Designing a nanobody against 2-hydroxy-3-oxopropionate reductase

The target is 2-hydroxy-3-oxopropionate reductase from Bacillota: MPLFEAMGKNIIYCGNSGMGQHTKMANQIAIAGAVTGVAEAIIYAEKMGLDQNTMLNAISAGAAGSWQMTNNGPKMINHDTTPGFFIKHFVKDMNIALDCATKNNLELPVLKLVQSMYQDMIDHGEEDLGTQAIYEYYLHK

The starting nanobody, numbered sequentially rather than by an antibody scheme, is: QVQLVESGGGLVQPGRSLRLSCAASGYDISLWQSAWYRQAPGKQRELVASIYDDGETYYADSVKGRFTISRDNGKNTVYLQMNSLKPEDTAVYYCNVGDLAYWGQGTQVTVSS

Backbone model:
Amino acid sequence: MPLFEAMGKNIIYCGNSGMGQHTKMANQIAIAGAVTGVAEAIIYAEKMGLDQNTMLNAISAGAAGSWQMTNNGPKMINHDTTPGFFIKHFVKDMNIALDCATKNNLELPVLKLVQSMYQDMIDHGEEDLGTQAIYEYYLHK
Amino acid sequence: QVQLVESGGGLVQPGRSLRLSCAASGYDISLWQSAWYRQAPGKQRELVASIYDDGETYYADSVKGRFTISRDNGKNTVYLQMNSLKPEDTAVYYCNVGDLAYWGQGTQVTVSS
Repeated sequence: MPLFEAMGKNIIYCGNSGMGQHTKMANQIAIAGAVTGVAEAIIYAEKMGLDQNTMLNAISAGAAGSWQMTNNGPKMINHDTTPGFFIKHFVKDMNIALDCATKNNLELPVLKLVQSMYQDMIDHGEEDLGTQAIYEYYLHK
Repeated sequence: QVQLVESGGGLVQPGRSLRLSCAASGYDISLWQSAWYRQAPGKQRELVASIYDDGETYYADSVKGRFTISRDNGKNTVYLQMNSLKPEDTAVYYCNVGDLAYWGQGTQVTVSS
């Protein structure tokens, strides 16, 4: 992924004229936490011998629930890595958000960790998988 | 509030074309991924085509070369041009805004002689 292309777009997003784009960045920040939280809950259920579908059905309507749990959780359980959203595009967005945060002296440690995990997946040729494929990353660690 | 309204579906003969439209309101399509999904009876909803904020496009193998996703940012509208339609393309087609998790109500496409 070319650094200069990503940096050029980051400059646009970080300016005052990019305020709608900051809403997009906040959305991607929240998704990063949600999708990895769902993946970790599902891997925990597997390792503890729970029925993963039963576990998801028990918690999805409560405070733990999210669009990611409802829509990507079943894909994780079924090992369905087909994209709705490609990892390569998600990493691009996370990089923009991290760059804007750095330029404004804001630390986003959860986002930084999530970005590093998805970047590792890209480095191993998985950039064209869906973001829910992070579950496979957890399975093979 | 975000609204997505699909139109352009219908009954057509194999080999013909249709153009689907997705009129979006409440957000700026130029900033977000837009996508078309379809769901045939008894099958899971599947991604058909995407257009990303930078203009890059993706197509499922089953439609590559026949379908074209595009957008008109001035009209805040996303399109799916469907050429050389086959009976296997019969489905309800849904417009989706990337990570916003908003979906249209769908438009039926039926390809049948």

Every structure and binding outcome here is a computed prediction, and none has been measured in an assay.

With W32T in CDR1 and A101S in CDR3, does the nanobody still hold onto the target as well as before? Yes, and it is predicted to hold better. T32 keeps the tryptophan's contact with target K24 but loses N27, and S101 gives up the alanine's contact with target W67. The pose shifts, letting binder L100 rest against W67 and binder Y52 hydrogen-bond to target D93 and the H89 backbone. These contacts may explain the gain, though neither mutation can be credited alone. This variant becomes the incumbent, the best design so far and the base for the next round.

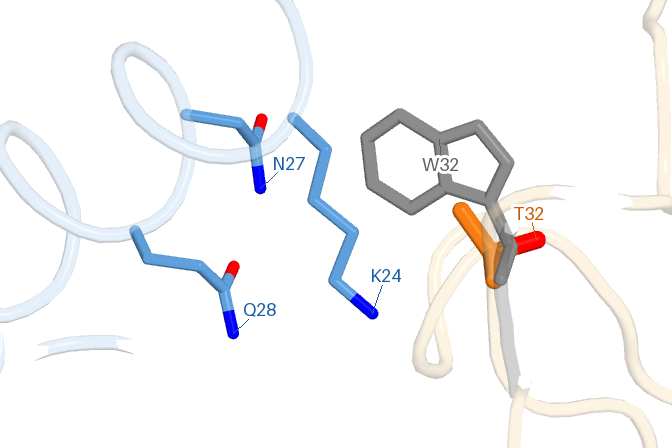
W32T near target K24, N27 and Q28, with the old side chain in gray, the new one in orange and target residues in blue. The close-ups each come from a single predicted structure, whose polar contacts are dashed; some don't hold up in repeat predictions, and the text doesn't count them.

If we make L31W in CDR1 and E56S in CDR2, do we lose affinity? Yes, predicted affinity falls sharply, and the variant cannot be placed reliably. In the incumbent, L31 lies against target G20, while E56 forms a salt bridge with target K88 and a hydrogen bond with H89. Added bulk at 31, lost charge at 56, or both could be responsible.

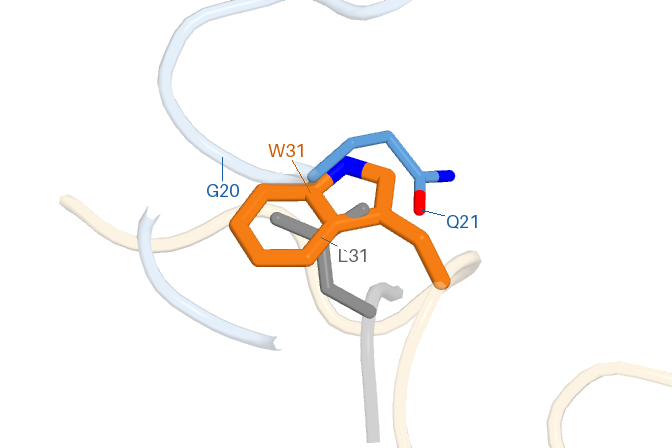
L31W beside target G20 and Q21.

Does the T32I variant outperform the incumbent? No, it is predicted to do far worse, with no dependable binding arrangement. T32 touches target K24, and isoleucine trades its hydroxyl for more hydrocarbon. That may suit a charged neighbor poorly, but the contacts do not explain so large a drop.

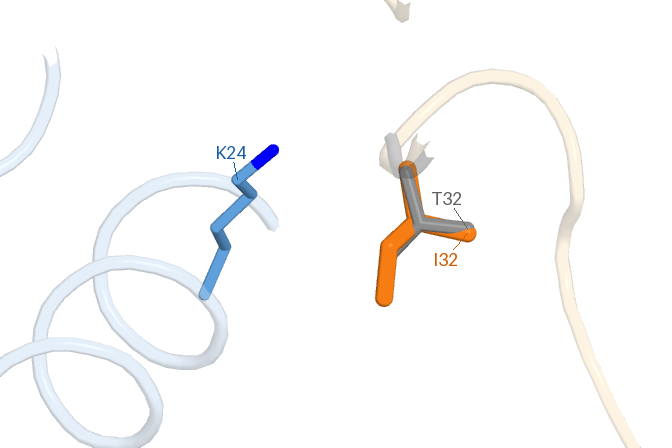
T32I near target K24, with the variant laid onto the earlier design's pose.

What is the expected effect of T32W together with L100E in CDR3? They are expected to enhance binding. The restored tryptophan reaches target N27 as well as K24. E100 keeps the leucine's contacts with target W67 and G84 but leaves F85, and binder Y52 exchanges its hydrogen bond to the H89 backbone for one to K24. Broader coverage around K24 may help, although the two effects cannot be separated. Both mutations enter the incumbent, which now differs from the start by L100E and A101S.

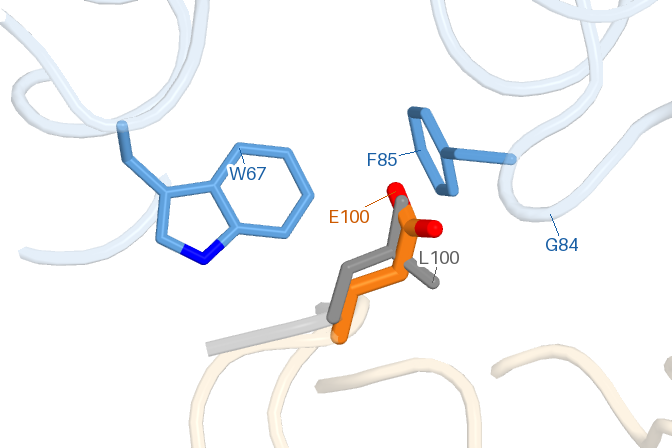
L100E beside target W67, G84 and F85.

True or false: L31Y with S50I in CDR2 makes a weaker binder? True, it is predicted to be much weaker, and no trustworthy pose emerges. L31 fits against target G20 and Q21, and S50 only grazes target F86. Both replacements are larger, so crowding at either site is plausible.

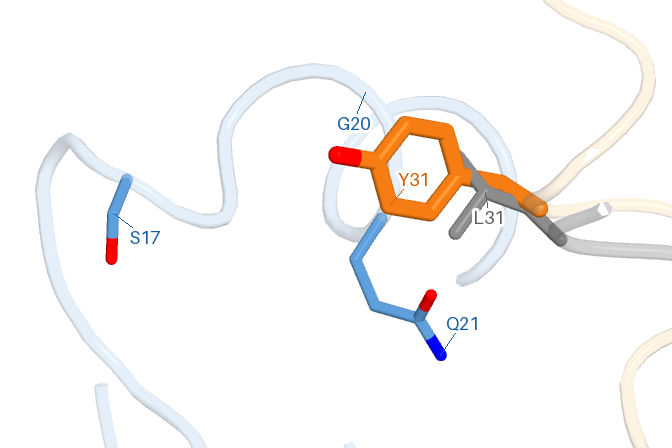
L31Y near target S17, G20 and Q21.

Do L31M and Y52K reduce affinity for the target? Yes, predicted affinity drops steeply. M31 preserves the leucine's contacts, including a backbone hydrogen bond with target K24. The visible damage is in CDR2, where Y52 hydrogen-bonds to target K24 and D93 and lies against F85 and H89. Lysine retains only H89 and brings a positive charge close to target K92, which makes Y52K the likelier cause.

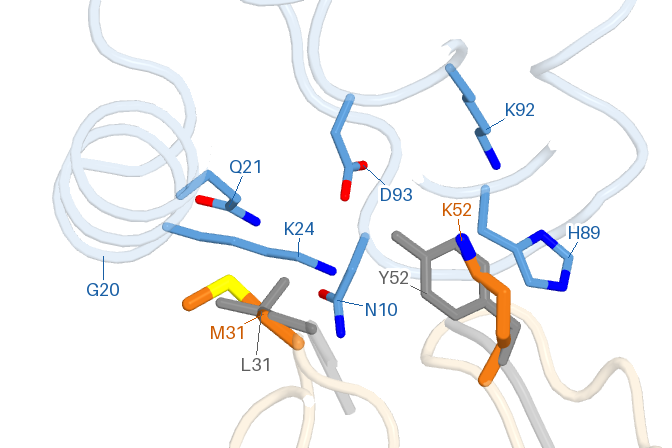
Y52K and L31M, with target G20, Q21, K24, H89, K92 and D93.

Does a variant with L31F and the CDR2 mutation Y58V grip the target as well as the incumbent? No, its predicted grip is far weaker. F31 keeps the leucine's contacts, and V58 still meets target F86 as the tyrosine does. Elsewhere, however, binder Y52 loses its hydrogen bonds to K24 and D93, and binder E100 leaves G84. The changes in size may unsettle the wider interface.

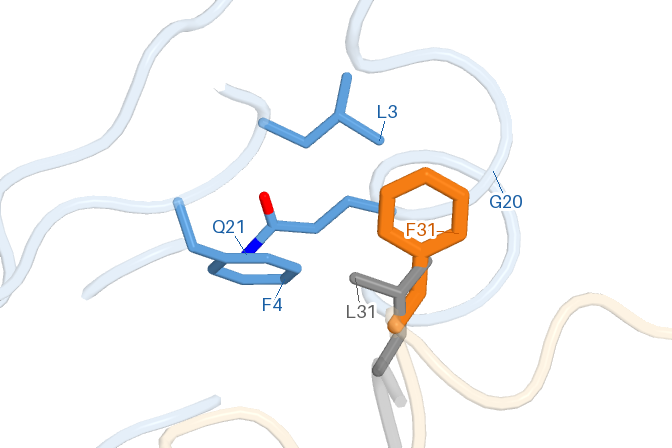
L31F among target L3, F4, G20 and Q21.

Do we lose affinity by making E56P and Y58K? Yes, the predicted loss is large, and the binder finds no convincing placement. Proline cannot reproduce the salt bridge from E56 to target K88, and it constrains the backbone. Lysine removes the aromatic ring that Y58 sets against target F86. Either could undermine this side of CDR2.

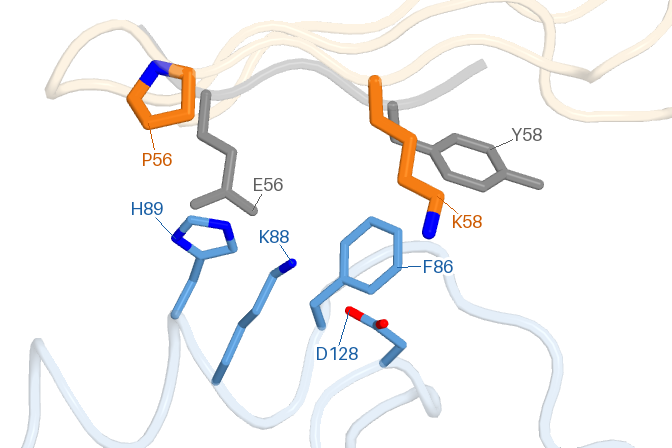
Y58K and E56P near target F86, K88, H89 and D128.

Is it correct to say that D99K in CDR3 improves on the incumbent? No, predicted binding is far poorer. D99 hydrogen-bonds to target Q28 and touches F85, but sits near the like-charged target D93. Lysine removes that repulsion and contacts target I31 and F85, yet the Q28 bond disappears and binder E100 loses G84. With target K24 also nearby, this site seems to prefer a negative charge despite D93.

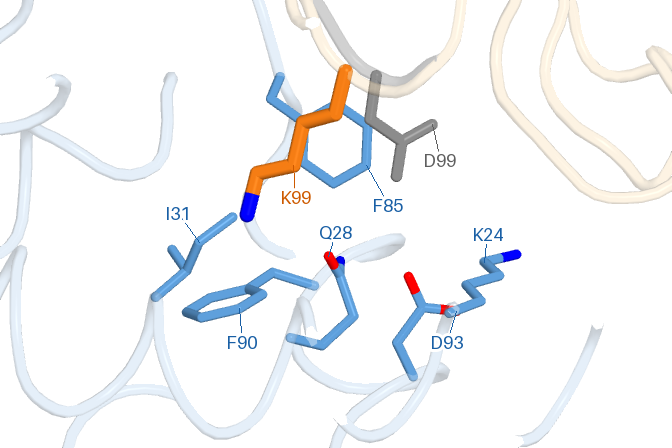
D99K among target K24, Q28, I31, F85, F90 and D93.

In short, what should E56D with E100G do to binding? The pair is expected to diminish it greatly. D56 keeps the salt bridge to target K88 and adds a hydrogen bond to H89. G100, however, loses target G84 and scarcely reaches W67. The pose moves, breaking the hydrogen bonds from binder Q33 to the G84 backbone and from binder Y52 to K24 and D93. Losing the side chain at 100 looks the more probable culprit.

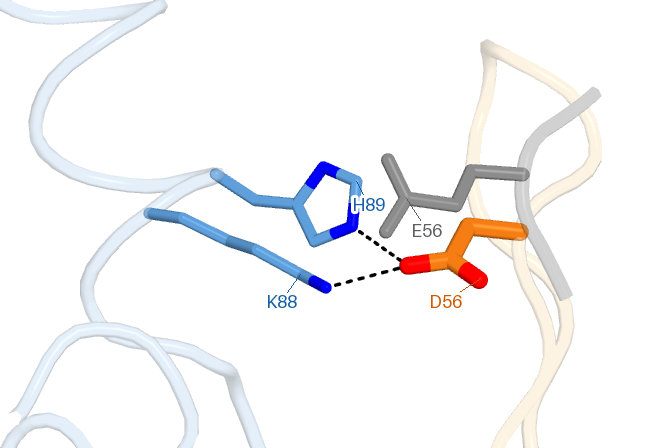
E56D beside target K88 and H89.

True or false: S50W with D99W weakens the binder? True, and the predicted weakening is severe. W50 gains real contact with target F86 and H89, while W99 keeps F85 but forfeits the hydrogen bond to Q28. Meanwhile binder Y58 loses F86, and the Q33 bond to G84 and the Y52 bond to K24 both go. The big rings seem to displace more useful contacts than they supply.

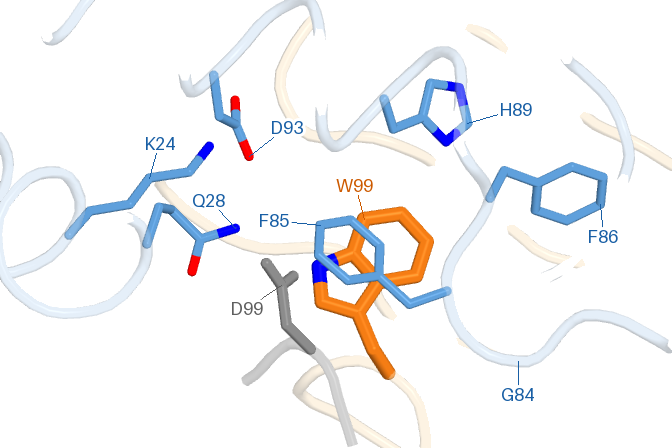
D99W with target K24, Q28, G84, F85, F86, H89 and D93.

Does W32L lower affinity? Yes, predicted affinity decreases. Tryptophan covers target K24 and N27, whereas leucine makes no lasting contact, and a new salt bridge from binder E100 to target K75 does not compensate. Here the broad ring appears useful, though the earlier gain with threonine and A101S shows that size is not the whole story.

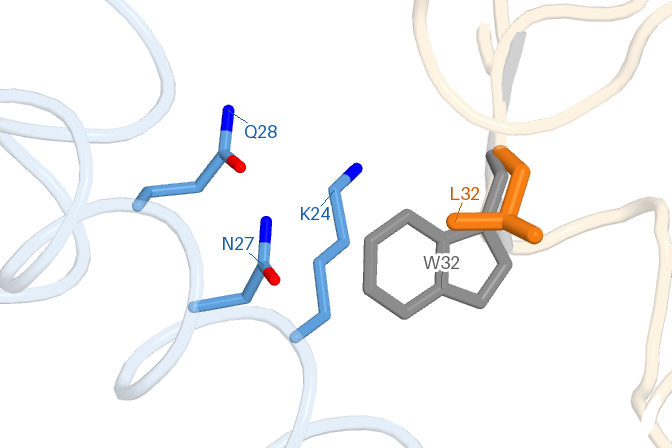
W32L near target K24, N27 and Q28.

Does the D99E variant hold the target as well as before? Yes, and the prediction is that it holds better. One extra methylene lets the carboxylate form a salt bridge with target K24, replacing the hydrogen bond to Q28. The F85 contact stays, and the close approach to the like-charged D93 is gone. Binder Y52 also settles against D93, and binder E100 pairs with target K75. Better placement of the same charge probably explains the gain, and D99E joins the incumbent.

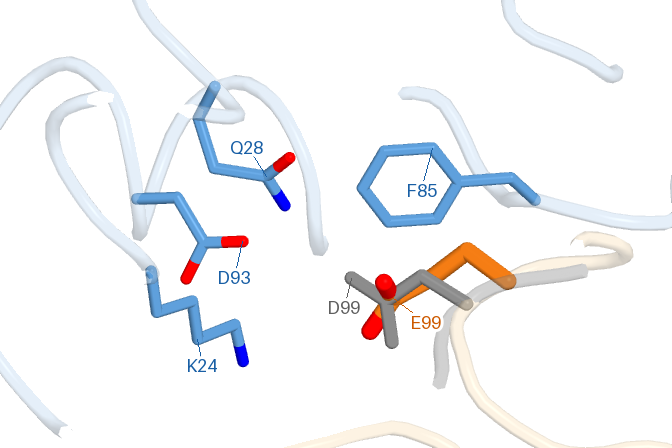
D99E among target K24, Q28, F85 and D93.

If we now make E99G, is affinity lost? Yes, a great deal of it, by prediction. Glycine removes the salt bridge to target K24 and most of the contact with F85. In the shifted pose, binder W32 picks up target Q28, F85 and D93, but the Q33 bond to G84 and the Y52 bond to K24 break. This supports the idea that the glutamate anchors the arrangement.

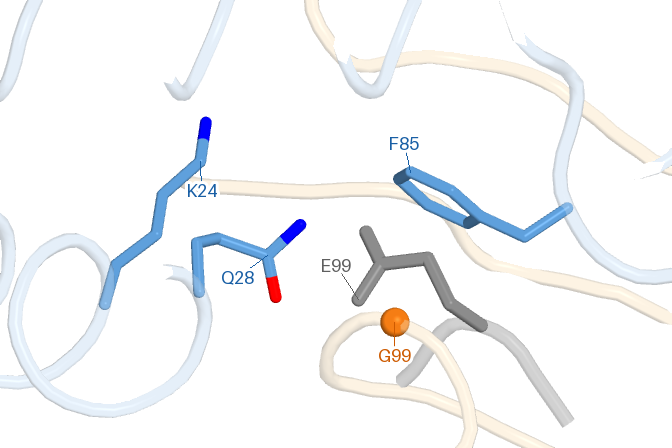
E99G near target K24, Q28 and F85.

Does L31Y combined with E100H beat the incumbent? No, it is predicted to fall far behind. Y31 adds contacts with target Y13 and Q21, while H100 keeps W67 but loses G84 and the salt bridge to K75. The binder shifts, and its Y52 lets go of K24 and D93. The extra contact in CDR1 apparently cannot offset these losses, whichever mutation drives them.

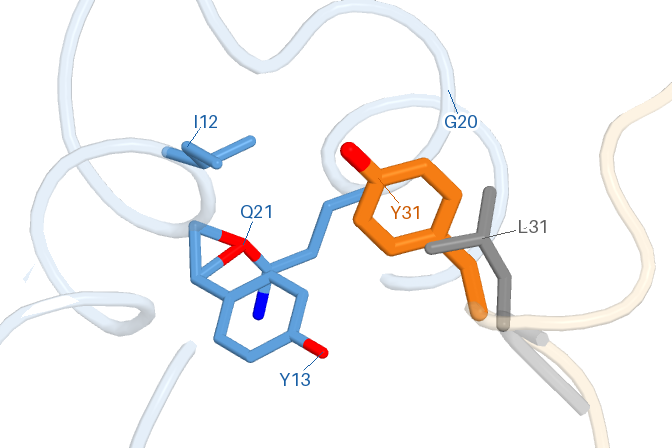
L31Y beside target I12, Y13, G20 and Q21.

What effect on binding should we expect from Y52L with D53E? The pair is expected to diminish it. E53 preserves the aspartate's salt bridges to target K24 and K92. L52 still touches target H89, but loses F85 and has no hydroxyl to bond with K24 and D93. Binder E100 also parts from K75. The missing tyrosine is the more likely explanation.

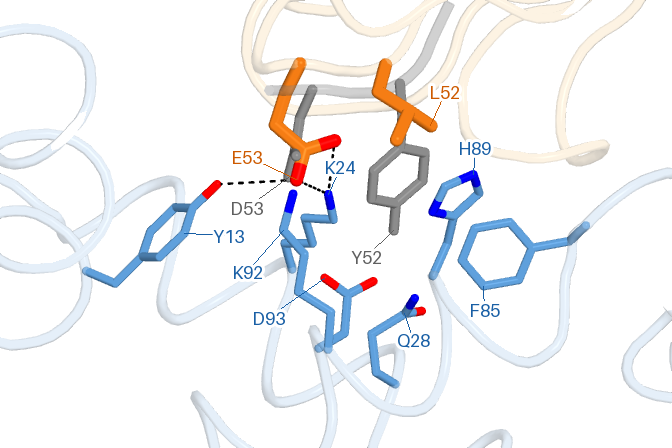
D53E and Y52L, with target K24, Q28, F85, H89, K92 and D93.

True or false: D53I with E100P gives a weaker binder? True, predicted binding is far weaker. I53 cannot form the salt bridges to target K24 and K92 and only brushes the surface, while P100 loses W67, G84 and K75. The pose changes, and binder Y52 and E99 both lose their bonds to K24. Removing two acids that face lysines probably costs too much, though their shares are unknown.

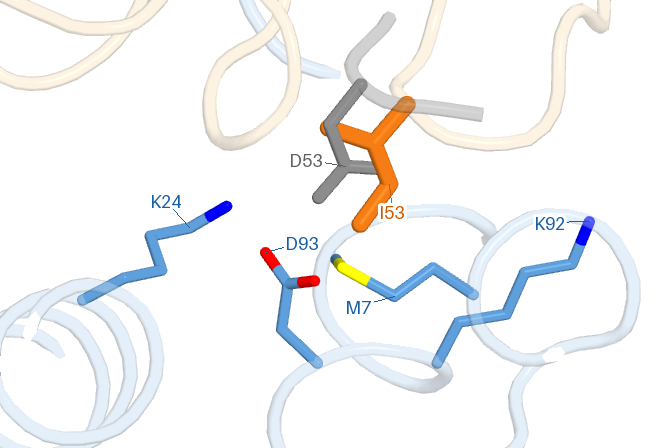
D53I near target M7, K24, K92 and D93.

The best design overall carries D99E, L100E and A101S. It is predicted to bind far better than the start, with a confidently modelled interface: QVQLVESGGGLVQPGRSLRLSCAASGYDISLWQSAWYRQAPGKQRELVASIYDDGETYYADSVKGRFTISRDNGKNTVYLQMNSLKPEDTAVYYCNVGEESYWGQGTQVTVSS

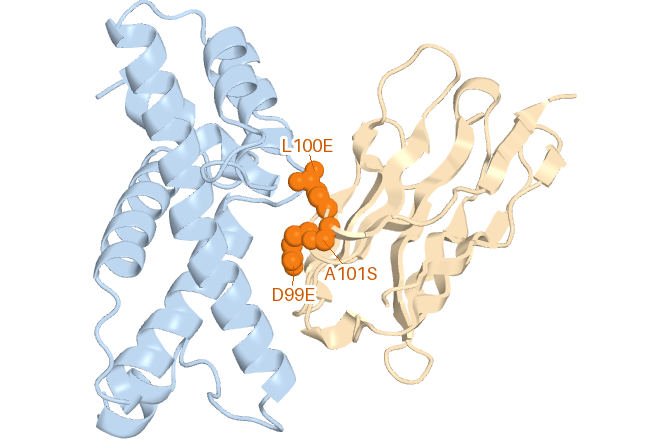
The whole final complex, with the target in pale blue, the binder in pale orange and side chains that differ from the start as orange spheres.

What does this target want from a binder? The predictions favor acidic side chains that reach its lysines. Target K24 is the hub, forming salt bridges with binder D53 and E99. Binder D53 and D54 pair with target K92, E56 with K88, and E100 with K75. Reach matters as well as charge, since glutamate does better than aspartate at 99.

The predictions also favor keeping the binder's aromatic residues: W32 against target K24 and N27, Y58 against F86, and Y52 against F85 and H89, with its hydroxyl bonding to K24 and D93. Binder Q33 adds a hydrogen bond to the target G84 backbone, and framework L47 meets F86. Leucine remains the safest choice at 31, beside target G20, although every replacement comes paired with another mutation.

The changes to avoid are lysine or glycine at 99 and isoleucine or leucine at 32. With less certainty, because the evidence comes from paired mutations, the predictions also disfavor added bulk at 31 or 50, replacing the tyrosine at 52 or 58, and removing the acid at 53, 56 or 100. New contacts tend not to pay when they disturb the network around target K24.